The starting design is a nanobody (VHH) modelled against enamine/imine deaminase.

Target sequence: MSTPSDKPHIEPVQPEGWAPAKGYSNGMVSHGGRTVWVAGQIAWDEQQRLVGRGDFQAQFRQALENVRAVVEAAGGEPWHLVRLTIYVSDKRDYLADLKAIGTIYRDVLGRHFPAMALVQVADLLEEGALVEIEGTAVLPD

Starting nanobody: QVQLQESGGGLVQPGGSLRLSCAASGSISSYLTLGWYRQPPGKQREWVATITDGGERLYADSVKGRFAISRDNAKNTVYLQMNDLKPEDTAVYYCNAANYDDGSWGQGTQVTVSS

This is the structural model for those sequences.
Amino acid sequence: MSTPSDKPHIEPVQPEGWAPAKGYSNGMVSHGGRTVWVAGQIAWDEQQRLVGRGDFQAQFRQALENVRAVVEAAGGEPWHLVRLTIYVSDKRDYLADLKAIGTIYRDVLGRHFPAMALVQVADLLEEGALVEIEGTAVLPD
Amino acid sequence: QVQLQESGGGLVQPGGSLRLSCAASGSISSYLTLGWYRQPPGKQREWVATITDGGERLYADSVKGRFAISRDNAKNTVYLQMNDLKPEDTAVYYCNAANYDDGSWGQGTQVTVSS
């Protein structure tokens, strides 16, 4: 007989028969825990100065690091992330060097691929921001 | 995963031109990006050019205006036309086909720009 303690805290899920997701999960299920709601992070440093103006890769790294920092401040780790939404002003910045983007992602969050969306928007609120990332993590009790 | 093989490299004088080809063992139309990278002697591999599945062409600043990437989906081939070559363009050139977290690399073709 299975109990809640026998289930992983967070696990990926997708409909039976779907092709495997690559670099993301189609869904994530959490079993209990505390939810961390991470506000959209742009490439600001600790004093809200934009890092890497004009440099998408530098901004992508900093925004991911900021998401990680908020999760860590709540007592979590990157593998507690269940959801990321990535807003970009120009998806070509992301697509130009997809290898470098993948390296940055793994450097910051490891080989952990939550449920994710990436979309191009008409503009981001802060002048000079090229990317904004919001997320959700679920910590074990 | 497709297998990629570059060709068309060689020795060329400054100001010259070369056209690189990258033949794929299967369909290239399913990849988000197709690209060219290069590794200059003693340096790390660096990005050169990308063509997206939507047809947008993107270039590193160092080659913009001199290089042109193109593709022929029917022949499963990616091309890099290199014009006005300079000694700093000397490198092994690699073809890449990529989706989000995976991709295929060719074995490379040497381009040497030397008087």
């Amino acid at each position: 007989m299975s109990t809640p303690s026998d289930k992983p805290h967070i696990e990926p899920v997708q409909p039976e028969g779907w092709a495997p997701a690559k670099g993301y999960s189609n869904g994530m299920v959490s079993h209990g825990g505390r939810t961390v709601w991470v506000a959209g992070q742009i490439a600001w440093d600790e004093q809200q100065r934009l890092v890497g103006r004009g440099d998408f890769q530098a901004q992508f790294r900093q925004a991911l690091e900021n998401v990680r920092a908020v999760v860590e401040a709540a007592g979590g780790e990157p593998w507690h992330l269940v959801r990321l939404t990535i807003y970009v002003s120009d998806k070509r910045d992301y697509l130009a060097d997809l290898k470098a983007i993948g390296t940055i992602y793994r450097d910051v969050l490891g080989r952990h691929f939550p449920a994710m969306a990436l979309v191009q928007v008409a503009d981001l609120l802060e002048e000079g921001a090229l990317v904004e990332i919001e997320g959700t993590a679920v910590l074990p009790d | 995963q497709v297998q990629l093989q570059e060709s068309g490299g060689g020795l060329v004088q400054p100001g010259g031109s070369l056209r690189l080809s990258c033949a794929a063992s299967g369909s290239i139309s399913s990849y988000l990006t197709l690209g060219w990278y290069r590794q200059p002697p003693g340096k790390q591999r660096e990005w050169v050019a990308t063509i997206t599945d939507g047809g947008e062409r993107l270039y590193a600043d160092s080659v913009k205006g001199r290089f042109a990437i193109s593709r022929d989906n029917a022949k499963n081939t990616v091309y890099l036309q290199m014009n006005d070559l300079k000694p700093e363009d000397t490198a092994v050139y690699y073809c890449n086909a990529a989706n989000y977290d995976d991709g295929s690399w060719g074995q490379g073709t040497q381009v040497t720009v030397s008087s």

All structures and binding effects described here are predicted by computation, not measured. Residues are numbered sequentially along each chain, not by an antibody scheme, and every mutation is in the binder.

The nanobody sits mainly on a helical stretch of the target. Binder T33 and T52 touch target L95, while binder W47 and T50 hydrogen-bond to the backbone of target A96. Binder Y37 hydrogen-bonds to target D97, and binder W105 rests on target K99. Target R92 meets binder L58 and forms a salt bridge with binder E56. Binder D101 hydrogen-bonds to the backbone of G23 in a target loop.

## Variant 1: E56W

Q: What does E56W, a large aromatic replacing an acid in CDR2, do to the starting design?

A: It ranks lower and is dropped. The tryptophan lies against target K91 and R92 but cannot form the glutamate's salt bridge with R92. Charge pairing probably matters more than added surface at this basic patch.

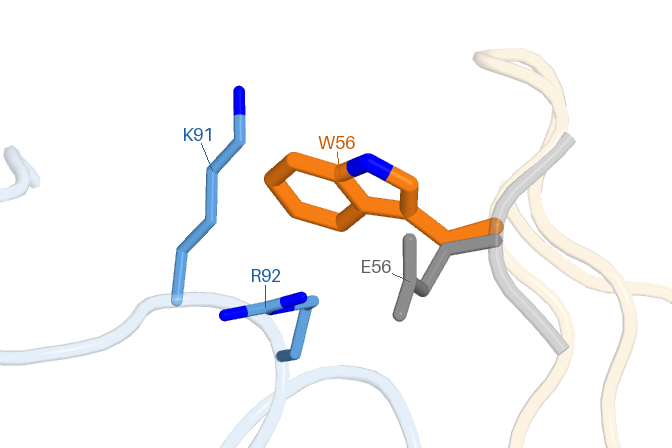
E56W beside target K91 and R92, with the old side chain in gray, the new one in orange and target residues in blue. Only one of the repeated predictions is pictured each time, with dashes for its possible hydrogen bonds; a bond that most other predictions lack is treated as absent in the text.

## Variant 2: D101F

Q: How does D101F, in CDR3, compare with the starting design?

A: It ranks about the same and is not kept. The hydrogen bond to target G23 gives way to contacts with target F60, Y94, I101, G102, Y105, F113 and M116, plus a backbone hydrogen bond to target R106. Binder D102 also gains a salt bridge with target R111. The contacts do not explain why these gains bring no benefit.

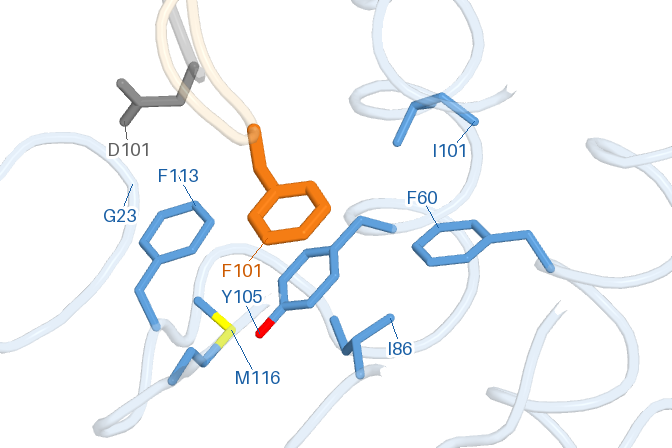
D101F with target G23, F60, I86, I101, Y105, F113 and M116.

## Variant 3: T52I

Q: T52I makes a CDR2 side chain nonpolar. What follows?

A: It is predicted to stabilize the complex and becomes the best design so far. Either residue touches target L95, but isoleucine plausibly suits that leucine better.

The pose also shifts, which may contribute. Binder Y37 trades its hydrogen bond with target D97 for one to the backbone of target A96. Binder W47 loses its bond to that backbone and reaches target R92, and binder E56 pairs with target K91.

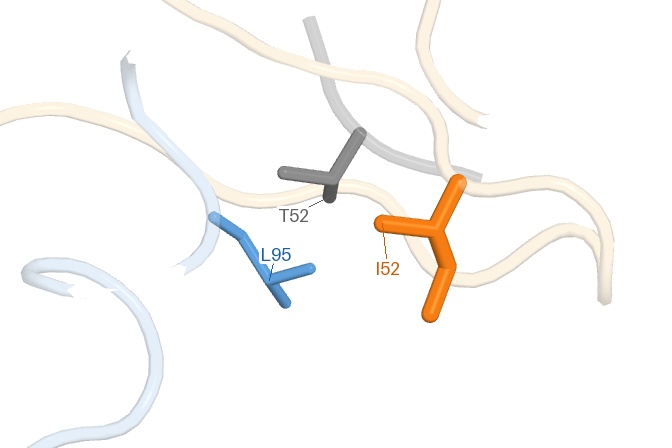
T52I next to target L95.

## Variant 4: L32E

Q: With T52I in place, what is the effect of L32E in CDR1?

A: The variant ranks far lower and is discarded. The leucine touches target K22 and L98, whereas glutamate keeps only L98, and binder T33 loses its own contact with that residue. A charge against a hydrophobic side chain is probably costly.

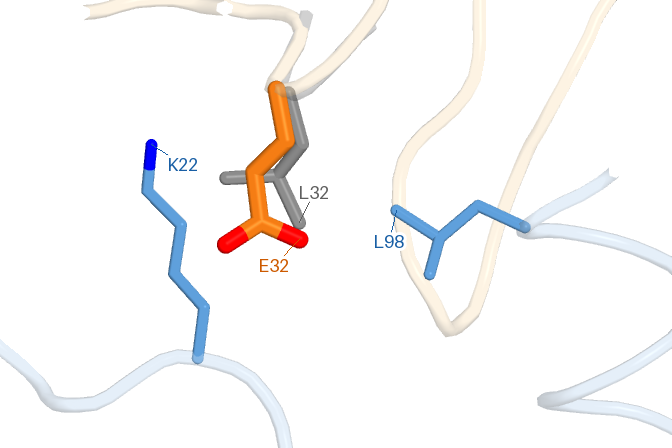
L32E with target K22 and L98.

## Variant 5: A98V

Q: How does the best design so far respond to A98V in CDR3?

A: The mutation is predicted to destabilize the complex greatly, so alanine stays. The alanine only grazes target L98. Valine may be too bulky here, but the variant has no reliably predicted pose, so this remains a guess.

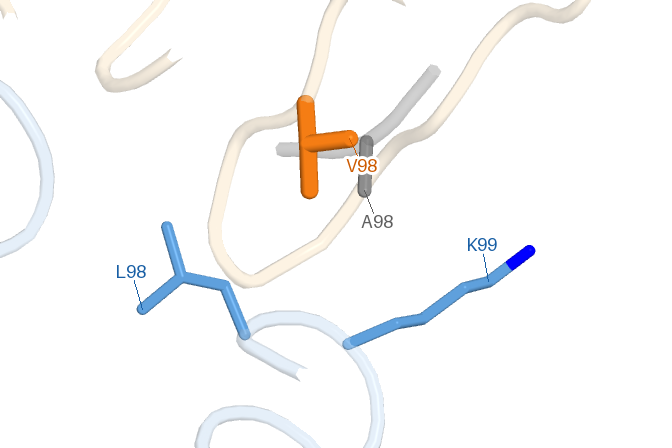
A98V with target L98 and K99.

## Variant 6: G103S

Q: What happens when G103S adds a small side chain to CDR3?

A: It ranks higher and is carried forward with T52I. Glycine hardly reaches target K99, while serine rests against it, and the backbones of binder N99 and target K99 now share a hydrogen bond. These gains seem to outweigh the lost contact between binder L58 and target L95.

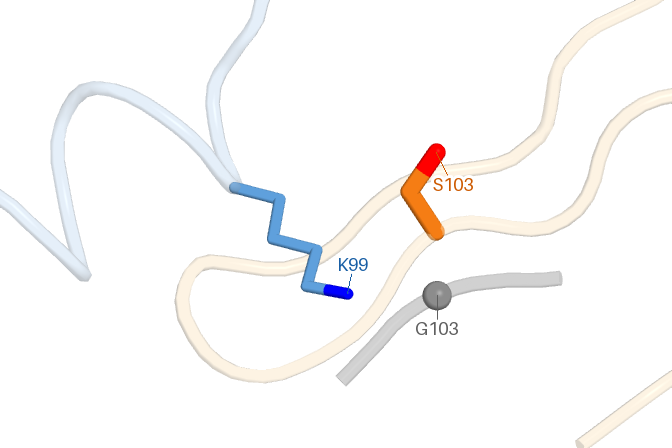
G103S beside target K99.

## Variant 7: R57K/N99D

Q: How does R57K/N99D, spanning CDR2 and CDR3, fare?

A: The ranking is essentially unchanged, and neither mutation is kept. Binder position 57 has no consistent target contact with either side chain. Binder D99 retains the backbone hydrogen bond to target K99, which does not directly involve its side chain. Elsewhere, binder Y100 reaches target G23, but binder W47 leaves target A96, and binder L58 and Y59 lose their contacts with target R92.

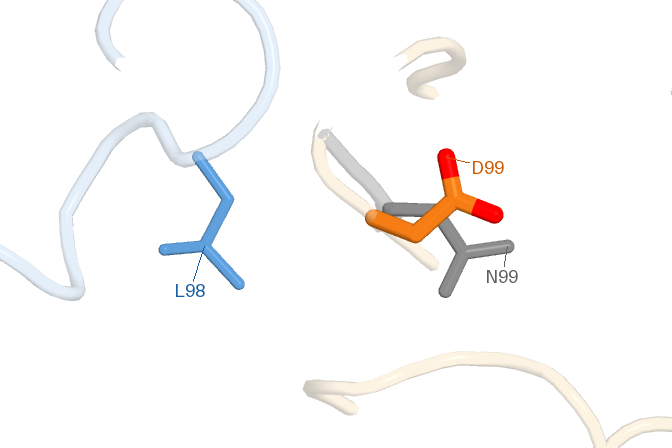
N99D with target L98.

## Variant 8: D102N/S103E

Q: D102N/S103E moves a negative charge one step along CDR3. What is the result?

A: The pair is predicted to stabilize the complex and joins T52I in the best design so far. Binder position 102 only brushes target K99, before and after. Binder E103 keeps the serine's contact with that lysine but sits near the like charge of target D97. Binder L58 regains target L95, while binder N99 loses its backbone hydrogen bond. These contacts do not clearly explain the gain, and neither mutation can be credited alone.

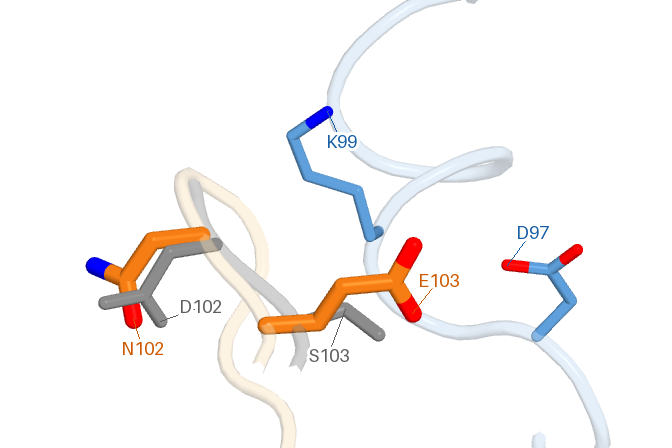
D102N/S103E with target D97 and K99.

## Variant 9: L32I/D101E

Q: What comes of the conservative pair L32I/D101E, in CDR1 and CDR3?

A: It ranks lower and is set aside. Binder D101 by now forms salt bridges with target R106 and R111, and glutamate preserves them. Isoleucine keeps target L98 and adds target K22, which also pairs with binder D53. Among other changes, binder W47 loses target A96 and binder L58 loses target L95. Those losses may matter, but the cost cannot be assigned to either mutation.

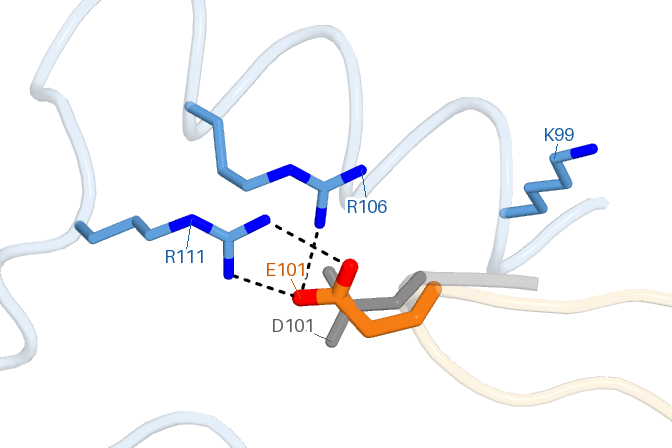
D101E with target K99, R106 and R111.

## Variant 10: E56Y

Q: Where does E56Y, a polar aromatic in CDR2, rank?

A: It ranks lower than the best design so far, so glutamate stays. Tyrosine touches target K91 but gives up the salt bridge to it. New contacts from binder L32 to target K22 and from binder Y100 to target G23 apparently do not compensate.

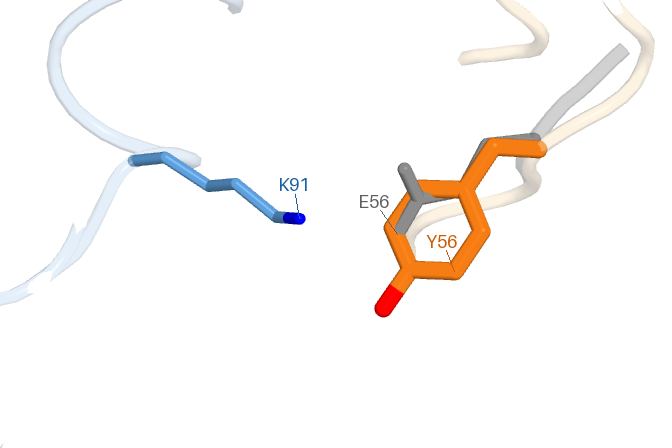
E56Y beside target K91.

## Variant 11: L58I/Y100F

Q: L58I/Y100F reshapes a CDR2 side chain and removes a CDR3 hydroxyl. What is predicted?

A: The variant ranks far lower and is dropped. Isoleucine touches target R92 and L95, as leucine does. Phenylalanine keeps the tyrosine's contacts with target Y94, L98 and G102 and its backbone hydrogen bond to target R106, and adds target G23. However, it loses the hydrogen bond to target Y94 and the contact with target I101. The missing hydroxyl is a plausible cause, though L58I may share the responsibility.

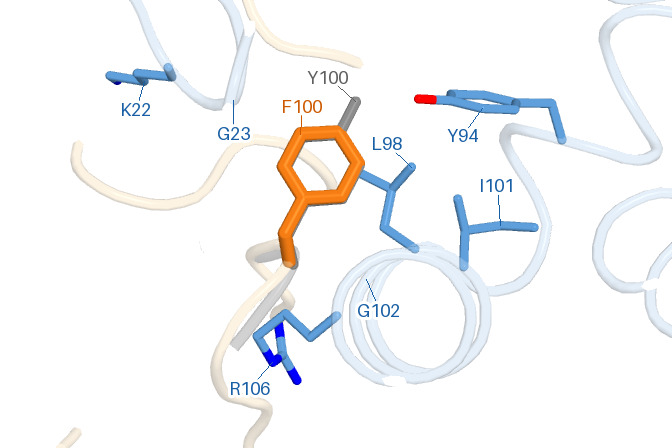
Y100F with target K22, G23, Y94, L98, I101, G102 and R106.

## Variant 12: E56K

Q: What does reversing a CDR2 charge with E56K do?

A: It is predicted to destabilize the complex and is not kept. The lysine touches target K91, putting like charges together in place of a salt bridge. Tryptophan, tyrosine and lysine all rank below glutamate here, which suggests that the negative charge is what counts.

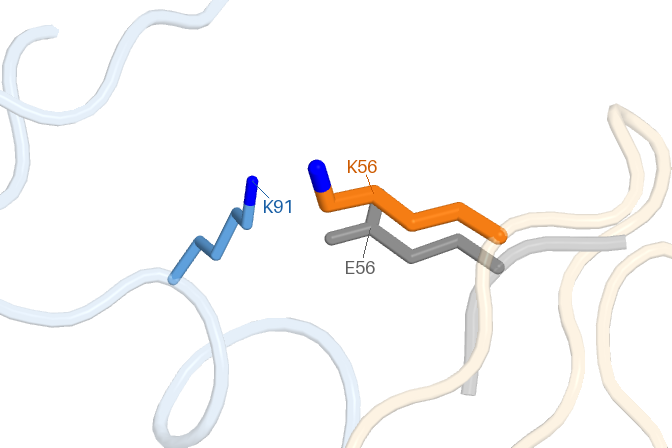
E56K beside target K91.

## Variant 13: L32F

Q: How does L32F, a larger hydrophobic residue in CDR1, compare?

A: It ranks lower, and leucine stays. Phenylalanine keeps the contact with target L98 and adds target L95, so contacts alone do not explain the drop. Leucine's shape may simply fit better.

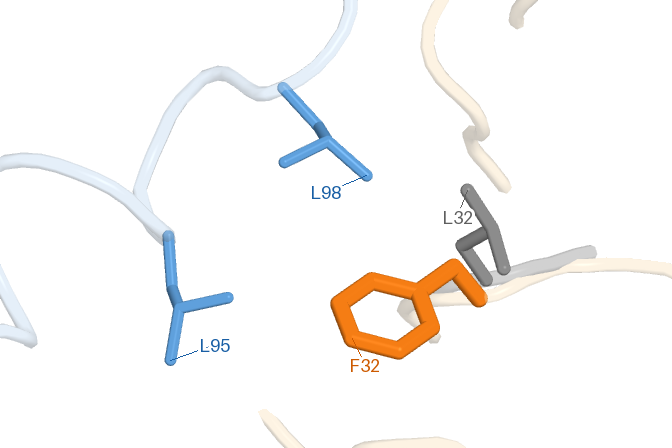
L32F with target L95 and L98.

## Variant 14: N99T/D101W

Q: What is the effect of N99T/D101W in CDR3?

A: The pair is predicted to destabilize the complex greatly and is discarded. Binder N99 skims target L98 and K99, and threonine skims only L98. Tryptophan gives up the salt bridges with target R106 and R111 to lie against target K22, G23 and Y105, hydrogen-bonding to the G23 backbone.

The pose shifts too: binder Y37 and W47 return to their starting hydrogen bonds, and binder E56 loses its pairing with target K91. The lost charge pairs are a likely cause, although the mutations are not tested separately.

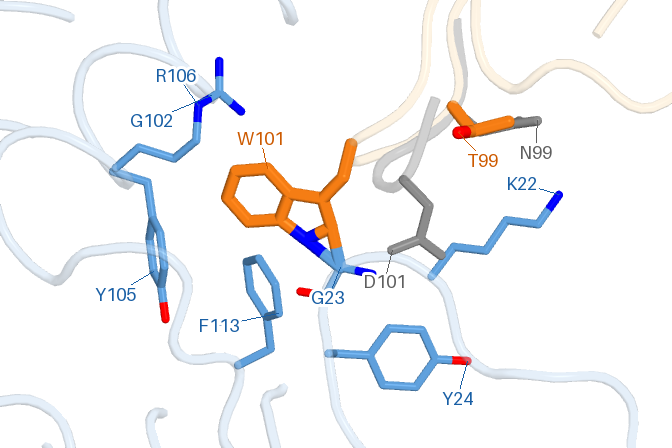
N99T/D101W, with the old binder laid onto the new pose, near target K22, G23, Y24, G102, Y105, R106 and F113.

## Variant 15: E103D

Q: What follows when E103D shortens an acidic side chain in CDR3?

A: Predicted stability stays about level, and glutamate is retained. Aspartate still touches target K99 and now forms a salt bridge with it, but remains close to the like charge of target D97. The added bridge brings no evident advantage.

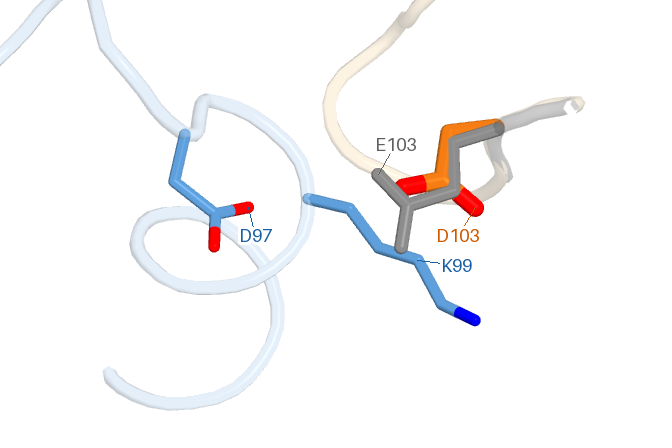
E103D with target D97 and K99.

## The final design and what the target favors

The best design overall is variant 8, which carries T52I/D102N/G103E relative to the start. It ranks far higher than the starting design, and its interface is predicted with confidence.

Final nanobody: QVQLQESGGGLVQPGGSLRLSCAASGSISSYLTLGWYRQPPGKQREWVATIIDGGERLYADSVKGRFAISRDNAKNTVYLQMNDLKPEDTAVYYCNAANYDNESWGQGTQVTVSS

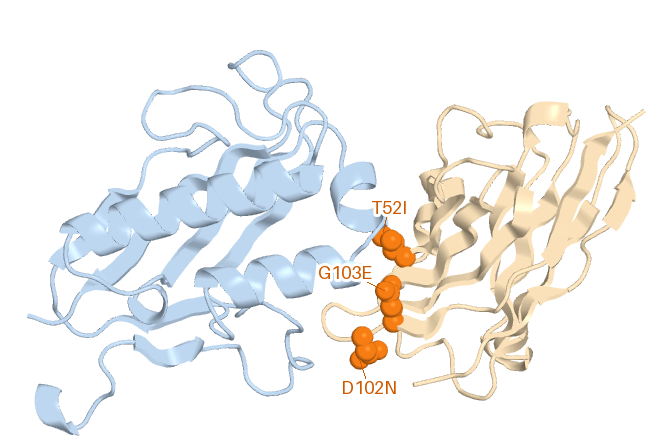
The whole final complex, with the target in pale blue, the binder in pale orange and the side chains that differ from the start as orange spheres.

The predictions favor a hydrophobic center flanked by acidic residues. In the center, binder I52 and L58 cover target L95, and binder L32 and T33 cover target L98. Binder Y100 sets its ring among target Y94, L98, I101 and G102, and its hydroxyl is probably worth keeping. From the framework, binder Y37 hydrogen-bonds to the backbone of target A96, and binder W47 lies against target R92 and A96.

On the flanks, binder E56 pairs with target K91, binder D61 with target R92, and binder D101 with target R106 and R111. The evidence for an acid is clearest at binder position 56, while at position 101 phenylalanine does about as well as aspartate in the starting design. At binder position 103, the predictions favor a side chain that reaches target K99, with glutamate and aspartate about equal.

They disfavor aromatic or positive residues at binder position 56, an acid or a bulky ring at 32, and valine at 98. The pairs L32I/D101E, L58I/Y100F and N99T/D101W are also best avoided. Against this target, extra contacts alone are a poor guide to predicted stability.